# Redesigning a minibinder against a polyketide cyclase

The target was a polyketide cyclase from Micromonosporaceae.

Target sequence: MTQVDRQKNHERAIRRMTEAFNSGEVDIVDELVEDTDDVEKTPMPGTSRDRLGLKLKIQHLRSAFPDGKFSIEEITSDGDTVTFRWKLEGTQRGRFLGKQASNRKVSFTGQDVVTFRDGKMVEHRSLDNKGGMLRSRFD

Starting minibinder sequence: SIKDLIKELEKKLKDLKSKKSPKSIEKNEKEMEKIVEKLVDFPSFIVLPVLFSLLEKNADDKKVSKVIQRLILKFIKSRN

In silico complex, binder last:
Amino acid sequence: MTQVDRQKNHERAIRRMTEAFNSGEVDIVDELVEDTDDVEKTPMPGTSRDRLGLKLKIQHLRSAFPDGKFSIEEITSDGDTVTFRWKLEGTQRGRFLGKQASNRKVSFTGQDVVTFRDGKMVEHRSLDNKGGMLRSRFD
Amino acid sequence: SIKDLIKELEKKLKDLKSKKSPKSIEKNEKEMEKIVEKLVDFPSFIVLPVLFSLLEKNADDKKVSKVIQRLILKFIKSRN
Repeated sequence: MTQVDRQKNHERAIRRMTEAFNSGEVDIVDELVEDTDDVEKTPMPGTSRDRLGLKLKIQHLRSAFPDGKFSIEEITSDGDTVTFRWKLEGTQRGRFLGKQASNRKVSFTGQDVVTFRDGKMVEHRSLDNKGGMLRSRFD
Repeated sequence: SIKDLIKELEKKLKDLKSKKSPKSIEKNEKEMEKIVEKLVDFPSFIVLPVLFSLLEKNADDKKVSKVIQRLILKFIKSRN
């Protein structure tokens, strides 16, 4: 398998994760992510740094933005590392990042980096230090 | 009511901070699991934000936050 083919598979895994977020199917994390104790480098406060922590990070976003639609705006590969810029559009129905539910429509953007090994995610990091949500505007 | 169940859960979490014996910790957690089972009857868009708020408020307490993580997972798995 060529490096280009591996990179296409890595990007497909990221898009499948996005689909899982939008559908609420977090068990795909068990298929896509390596079962190690330190895959999630930017965990939410109170969550573990493994696949469970990543699942809870996803479910937390969904609980705060139940109508949220997560989309990839840009995705690039460099070796076994994928960097992607994303957008979340939704209504804030729950507390998030220390802020009470506003019940307003919001749009967030962020950037994440994922490293793959043998076709599985072994490292995930949000670049904006607060889970990739700092570039948002609240109405 | 959901408010009563959340208040009961918060009380159990507060009690957990002072419990030291494995037996008392296990009993406390089993009681909280039963509360979570009752919470399944309410919409997830109401319950999950509250549970994640409890997790955030207790993030600095590793014992308490670990319990809350397990309770959230139990709630999610119970709803499929």

Structures and effects on binding alike were computed rather than measured, with each outcome reflecting how a model judged the predicted interface.

## Design 1: K57D

With K57D, the binder ranked far higher than the starting design. Lys57, on its third helix, had made no lasting contact, whereas Asp57 formed a salt bridge with target Arg95. Replacing a positive charge with a negative one beside an arginine probably explains the gain.

Neighbouring binder Glu56, already paired with Arg95, added hydrogen bonds to target His60 and the Leu97 backbone, although binder Leu48, Phe52 and Gln69 each gave up some contact. This design became the incumbent, the base for further changes.

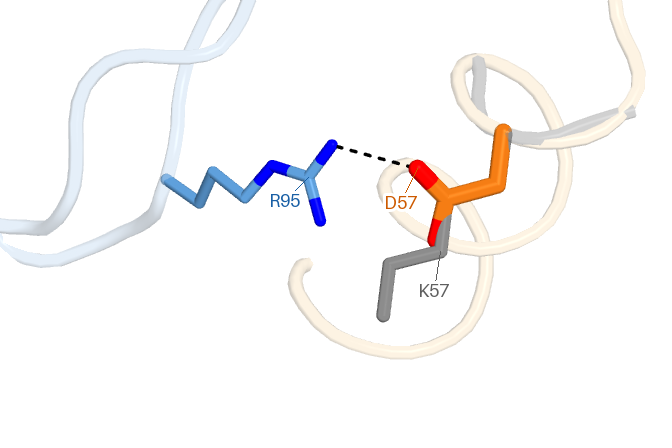
K57D beside target Arg95, with the old side chain in gray, the new one in orange and the target residue in blue. Only one of the repeated predictions is pictured each time, with dashes for its possible hydrogen bonds; the description keeps to bonds found in a majority of the models.

## Design 2: N28Q/F45N/L73M

N28Q/F45N/L73M outperformed the incumbent in silico and took its place. Binder positions 28 and 45, on the second and third helices, had no persistent target contact before or after. On the fourth helix, Met73 rested against target Leu52 and Leu56, just as leucine had. Flexible methionine may have fitted this hydrophobic patch better, but the contacts did not explain the gain or single out one change.

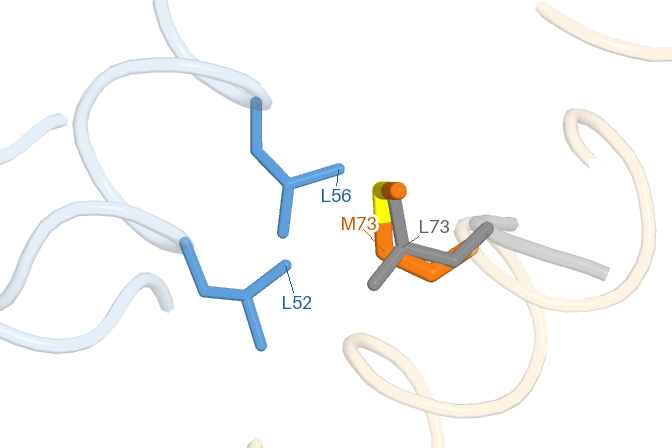
L73M with target Leu52 and Leu56.

## Design 3: L48F/D57T/A59Q

The L48F/D57T/A59Q design ranked far lower and was dropped. Binder Phe48 reached target Gln59 and Ser63, where leucine had only grazed the serine, and the new glutamine in the binder's loop stayed against target Pro45. Neutral Thr57, however, lost the salt bridge to target Arg95. Binder Glu56 also let go of target His60, and binder Phe52 of target Ser63. Losing the acid was a plausible cause, though it was not isolated here.

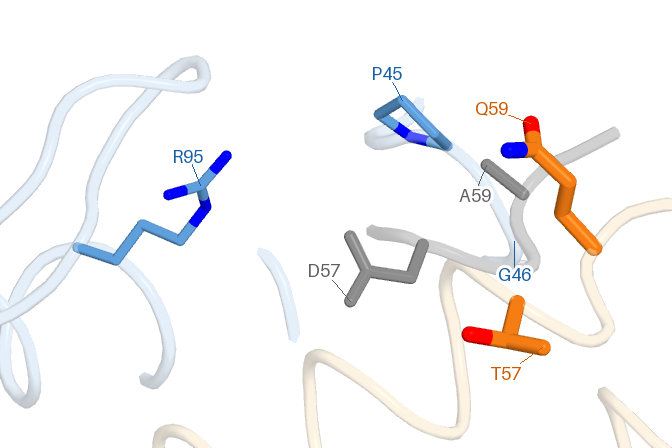
A59Q and D57T with target Pro45, Gly46 and Arg95.

## Design 4: L55Y

On its own, L55Y underperformed the incumbent in silico by a wide margin. Leu55, on the third helix, had lain against target Gly46; with tyrosine, the binder could no longer be placed reliably. Packing against glycine means approaching the backbone closely, so there may have been too little room for a long, rigid aromatic side chain. Leucine stayed.

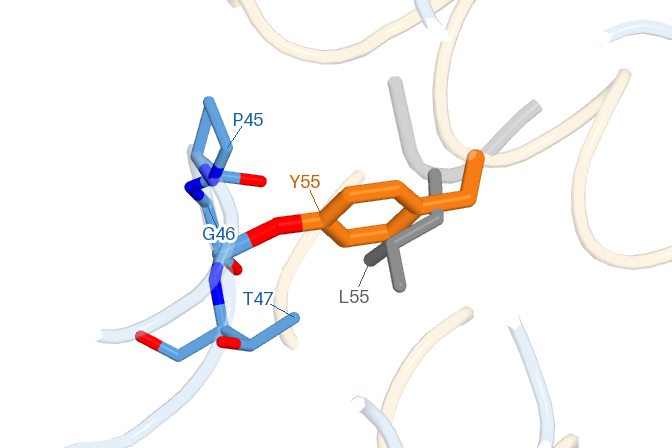
L55Y near target Pro45, Gly46 and Thr47.

## Design 5: F52Y/A59F/I76L

Combining F52Y/A59F/I76L gave a design that ranked much lower. In the incumbent, Phe52 on the third helix covered target Leu56, Gln59, His60 and Ser63, while binder Ala59 touched target Pro45 and binder Ile76 met target Gln59. The new complex was too uncertain for its contacts to be read. A poorly accommodated hydroxyl at 52 or excess bulk in the binder's loop could have been responsible. None of the changes was kept.

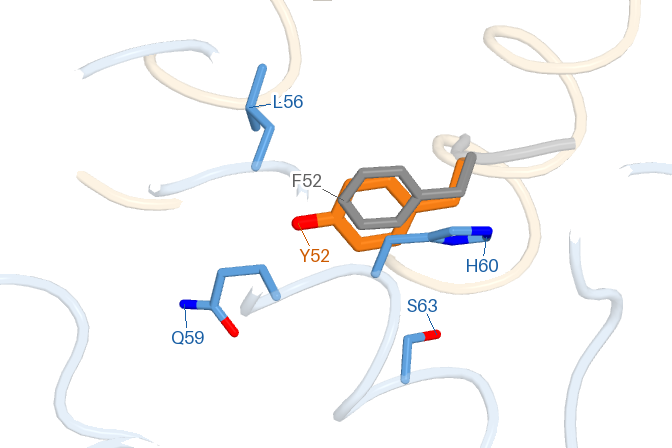
F52Y with target Leu56, Gln59, His60 and Ser63.

## Design 6: F52L/E56D/S65Y

F52L/E56D/S65Y heavily underperformed in silico and was discarded. The binder adopted a different pose. Leu52 met target Arg125 instead of the patch around His60, and Tyr65 lay against target Arg137 and Phe138, whereas serine had touched Gly46. Binder Asp56 traded glutamate's network with target His60, Arg95, Leu97 and Gly98 for a salt bridge to Arg125, close to the like charge of Glu123. Shrinking two central side chains may have undermined the original fit, although Tyr65 could also have contributed.

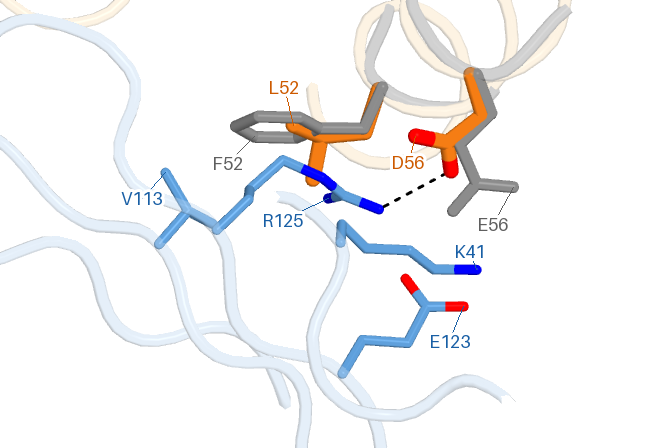
E56D and F52L, with the old binder laid onto the new pose near target Lys41, Val113, Glu123 and Arg125.

## Design 7: P49I/V50S/N80K

The changes P49I/V50S/N80K ranked higher, and all three were carried forward. On the third helix, Ile49 kept proline's contact with target Ser63 and extended to Gly94. At the binder's C-terminus, Lys80 formed a salt bridge with target Asp27, where asparagine had lacked a regular partner. Position 50 remained off the interface, while binder Asn45 gained a hydrogen bond to the backbone of target Ser63.

Extra packing, the new charge pair and removal of a helical proline could each have helped, but their contributions were not separated.

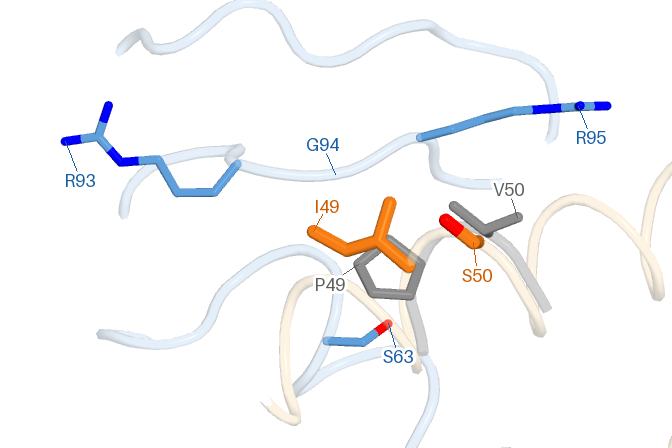
P49I and V50S with target Ser63, Arg93, Gly94 and Arg95.

## Design 8: N45Q/F52L/I72Q

Against the new incumbent, N45Q/F52L/I72Q ranked far lower and was set aside. Binder Asn45 had bonded to the backbone of target Ser63, and both Phe52 and fourth-helix Ile72 had leaned on target Leu56. No dependable binding mode emerged after the changes. Removing an aromatic ring and making position 72 polar may have left too little hydrophobic surface to cover that target leucine.

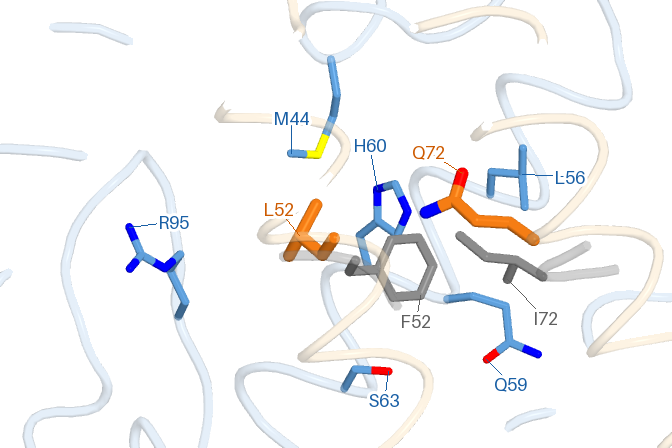
F52L and I72Q with target Met44, Leu56, Gln59, His60, Ser63 and Arg95.

## Design 9: I35V/S44A/N58M

I35V/S44A/N58M ranked about level with the incumbent, which stayed in place. These positions, on the second and third helices, made no consistent target contact in either design. The hydrogen bond from binder Asn45 to target Ser63 disappeared without evident cost, suggesting that it contributed little.

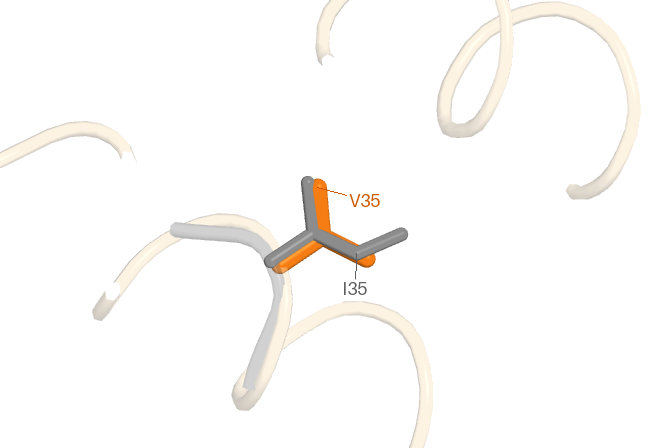
I35V, with no target residue close enough to be drawn.

## Design 10: M73H

The single change M73H performed much like the incumbent in silico and was not adopted. Histidine kept methionine's contact with target Leu52 but not with Leu56. Binder Ile72 also lost touch with Leu56, and binder Gln69 lost its bond to the target Gly46 backbone, while binder Glu56 gained contact with target Phe96. Either these shifts offset one another, or this stretch of the fourth helix tolerated a looser fit.

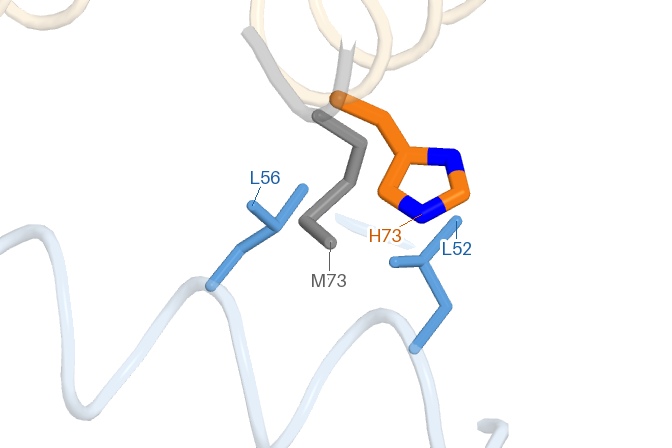
M73H beside target Leu52 and Leu56.

## Design 11: D41K

D41K left the ranking essentially unchanged, so Asp41 was retained. Neither side chain engaged the target from this second-helix position, and the bond between binder Asn45 and target Ser63 again vanished harmlessly. Unlike the charge reversal at position 57, this one had no partner across the interface, which probably explains its lack of effect.

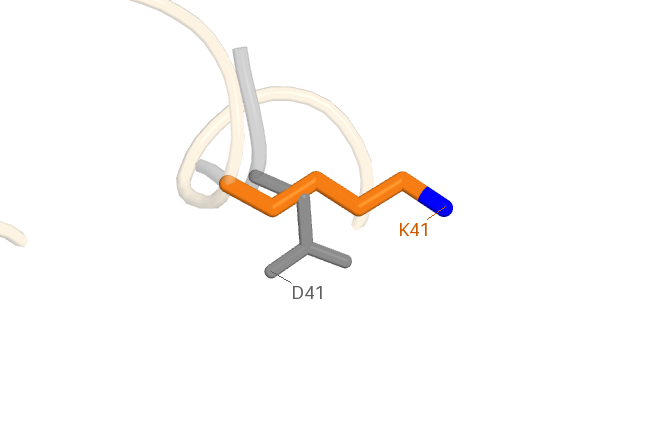
D41K, with no target residue near enough to show.

## Design 12: E10K/K14E/K27E

With E10K/K14E/K27E, the design roughly tied the incumbent and did not replace it. Positions 10 and 14 lay on the binder's first helix and position 27 on its second. None held a target contact before or after, and the interface seemed indifferent to this reshuffling of charges.

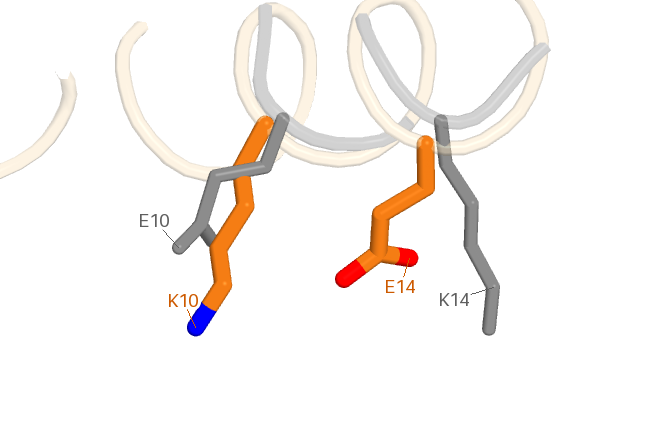
E10K and K14E, with no target residue within drawing distance.

## Design 13: F52Y/L55N/Q69N

F52Y/L55N/Q69N underperformed sharply in silico and was rejected. Gln69, on the binder's fourth helix, had hydrogen-bonded to target Gly46 and Ser48 and nestled against Thr47 and Leu56. Binder Leu55 had touched the same target loop, and Phe52 the helical patch around target His60.

The altered binder's placement was unreliable, leaving the cause open. Asparagine at 69, one carbon shorter, may have fallen short of the loop, but the design also made position 55 polar and shared Tyr52 with design 5.

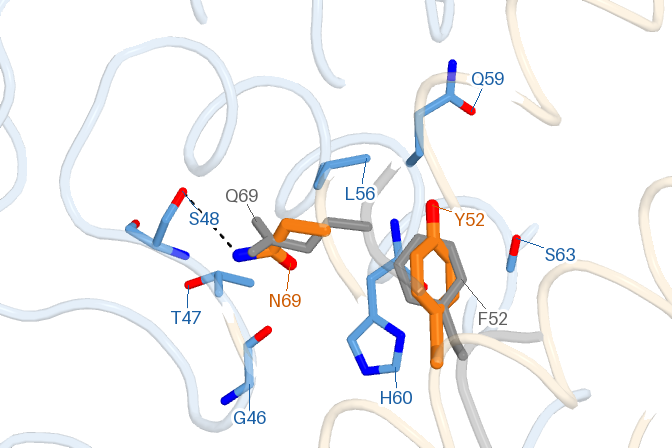
Q69N and F52Y with target Gly46, Thr47, Ser48, Leu56, Gln59, His60 and Ser63.

## Design 14: F52I

Made alone, F52I ranked far lower than the incumbent. Phenylalanine had spanned target Leu56, Gln59, His60 and Ser63, but isoleucine reached only His60. The disruption spread: binder Glu56 lost its hydrogen bond and packing with that histidine, and binder Asn45 lost its bond to Ser63.

Hydrophobicity was evidently not enough here. The broad, flat ring probably both covered the target surface and helped position the polar contacts nearby. Phe52 was kept.

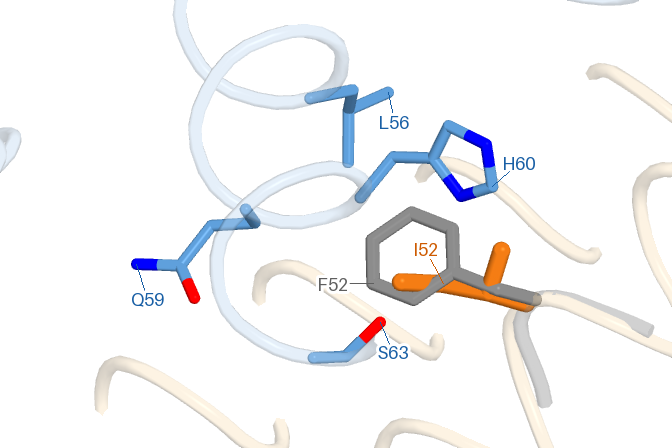
F52I against target Leu56, Gln59, His60 and Ser63.

## Design 15: I49W/E56F/A59L

The I49W/E56F/A59L design greatly underperformed in silico and went no further. Binder Ile49 had touched target Ser63 and Gly94, Ala59 had touched target Pro45, and Glu56 had linked target His60 to the loop carrying Arg95. With larger side chains at all three positions, no trustworthy complex was predicted. Phenylalanine cannot supply glutamate's salt bridge or hydrogen bonds, making E56F a likely suspect, although crowding at the other sites remained possible.

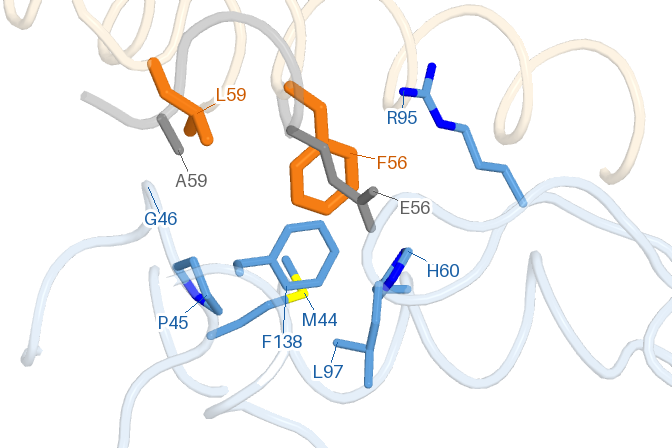
E56F and A59L among target residues including Pro45, His60, Arg95 and Leu97.

## Design 16: L48M/F52P/D57E

L48M/F52P/D57E ranked much lower, leaving the incumbent standing. Binder Leu48 had only brushed target Ser63, but Phe52 had covered the target's helical patch and Asp57 had paired with target Arg95. The prediction gave no clear placement for their replacements. Proline removed the aromatic ring and may also have distorted the third helix. That seemed a likelier cause than the two conservative changes, though neither was tested alone.

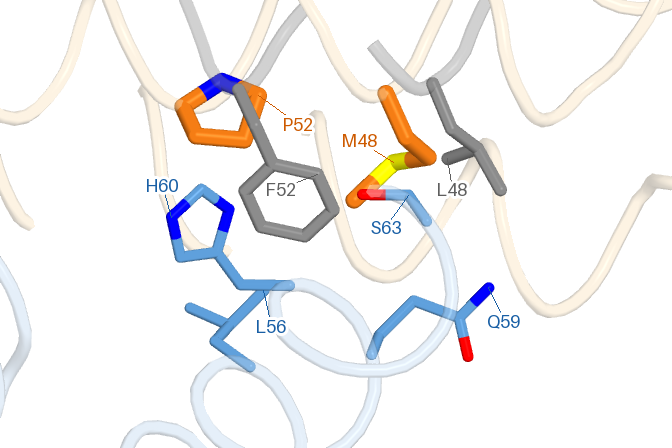
F52P and L48M with target Leu56, Gln59, His60 and Ser63.

## What this target wants from a binder

The best design overall was design 7, which carried N28Q/F45N/P49I/V50S/K57D/L73M/N80K. It ranked far higher than the start and had a confidently predicted interface.

Final sequence: SIKDLIKELEKKLKDLKSKKSPKSIEKQEKEMEKIVEKLVDFPSNIVLISLFSLLEDNADDKKVSKVIQRLIMKFIKSRK

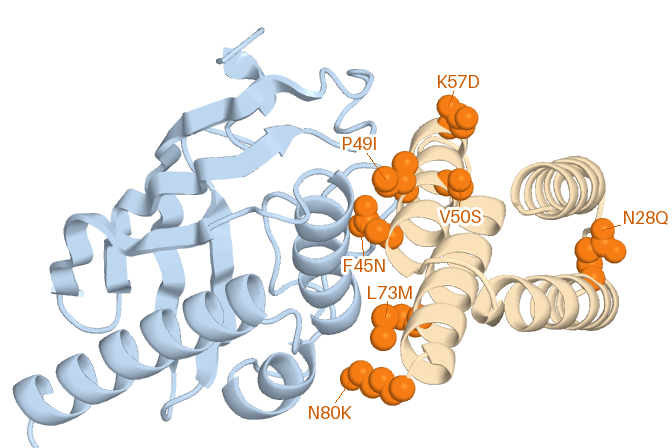
The whole final complex, with the target in pale blue, the binder in pale orange and side chains that differ from the start as orange spheres.

The predictions favored phenylalanine at binder position 52, spread across target Leu56, Gln59, His60 and Ser63. Every design that replaced it ranked far lower, though only isoleucine was tested alone. They also favored acids facing target Arg95. Binder Asp57 gave the only large gain, and Glu56 reached the same arginine along with target His60 and the Leu97 and Gly98 backbones.

Along the target loop from Pro45 to Ser48, the preferred binder offered Leu55, small Ala59 and Ser65, and hydrogen-bonding Gln69. Hydrophobic Ile72, Met73 and Ile76 covered target Leu52, Leu56 and Gln59, with histidine also tolerated at 73. Binder Ile49 near target Gly94 and Lys80 opposite target Asp27 were favored as part of a group. The changes confined to positions without target contacts made little difference.

The predictions argued against giving up Phe52 or placing tyrosine at 55. More tentatively, because these changes came in combinations, they argued against neutralizing either acid, shortening Glu56 or Gln69, and enlarging Ala59.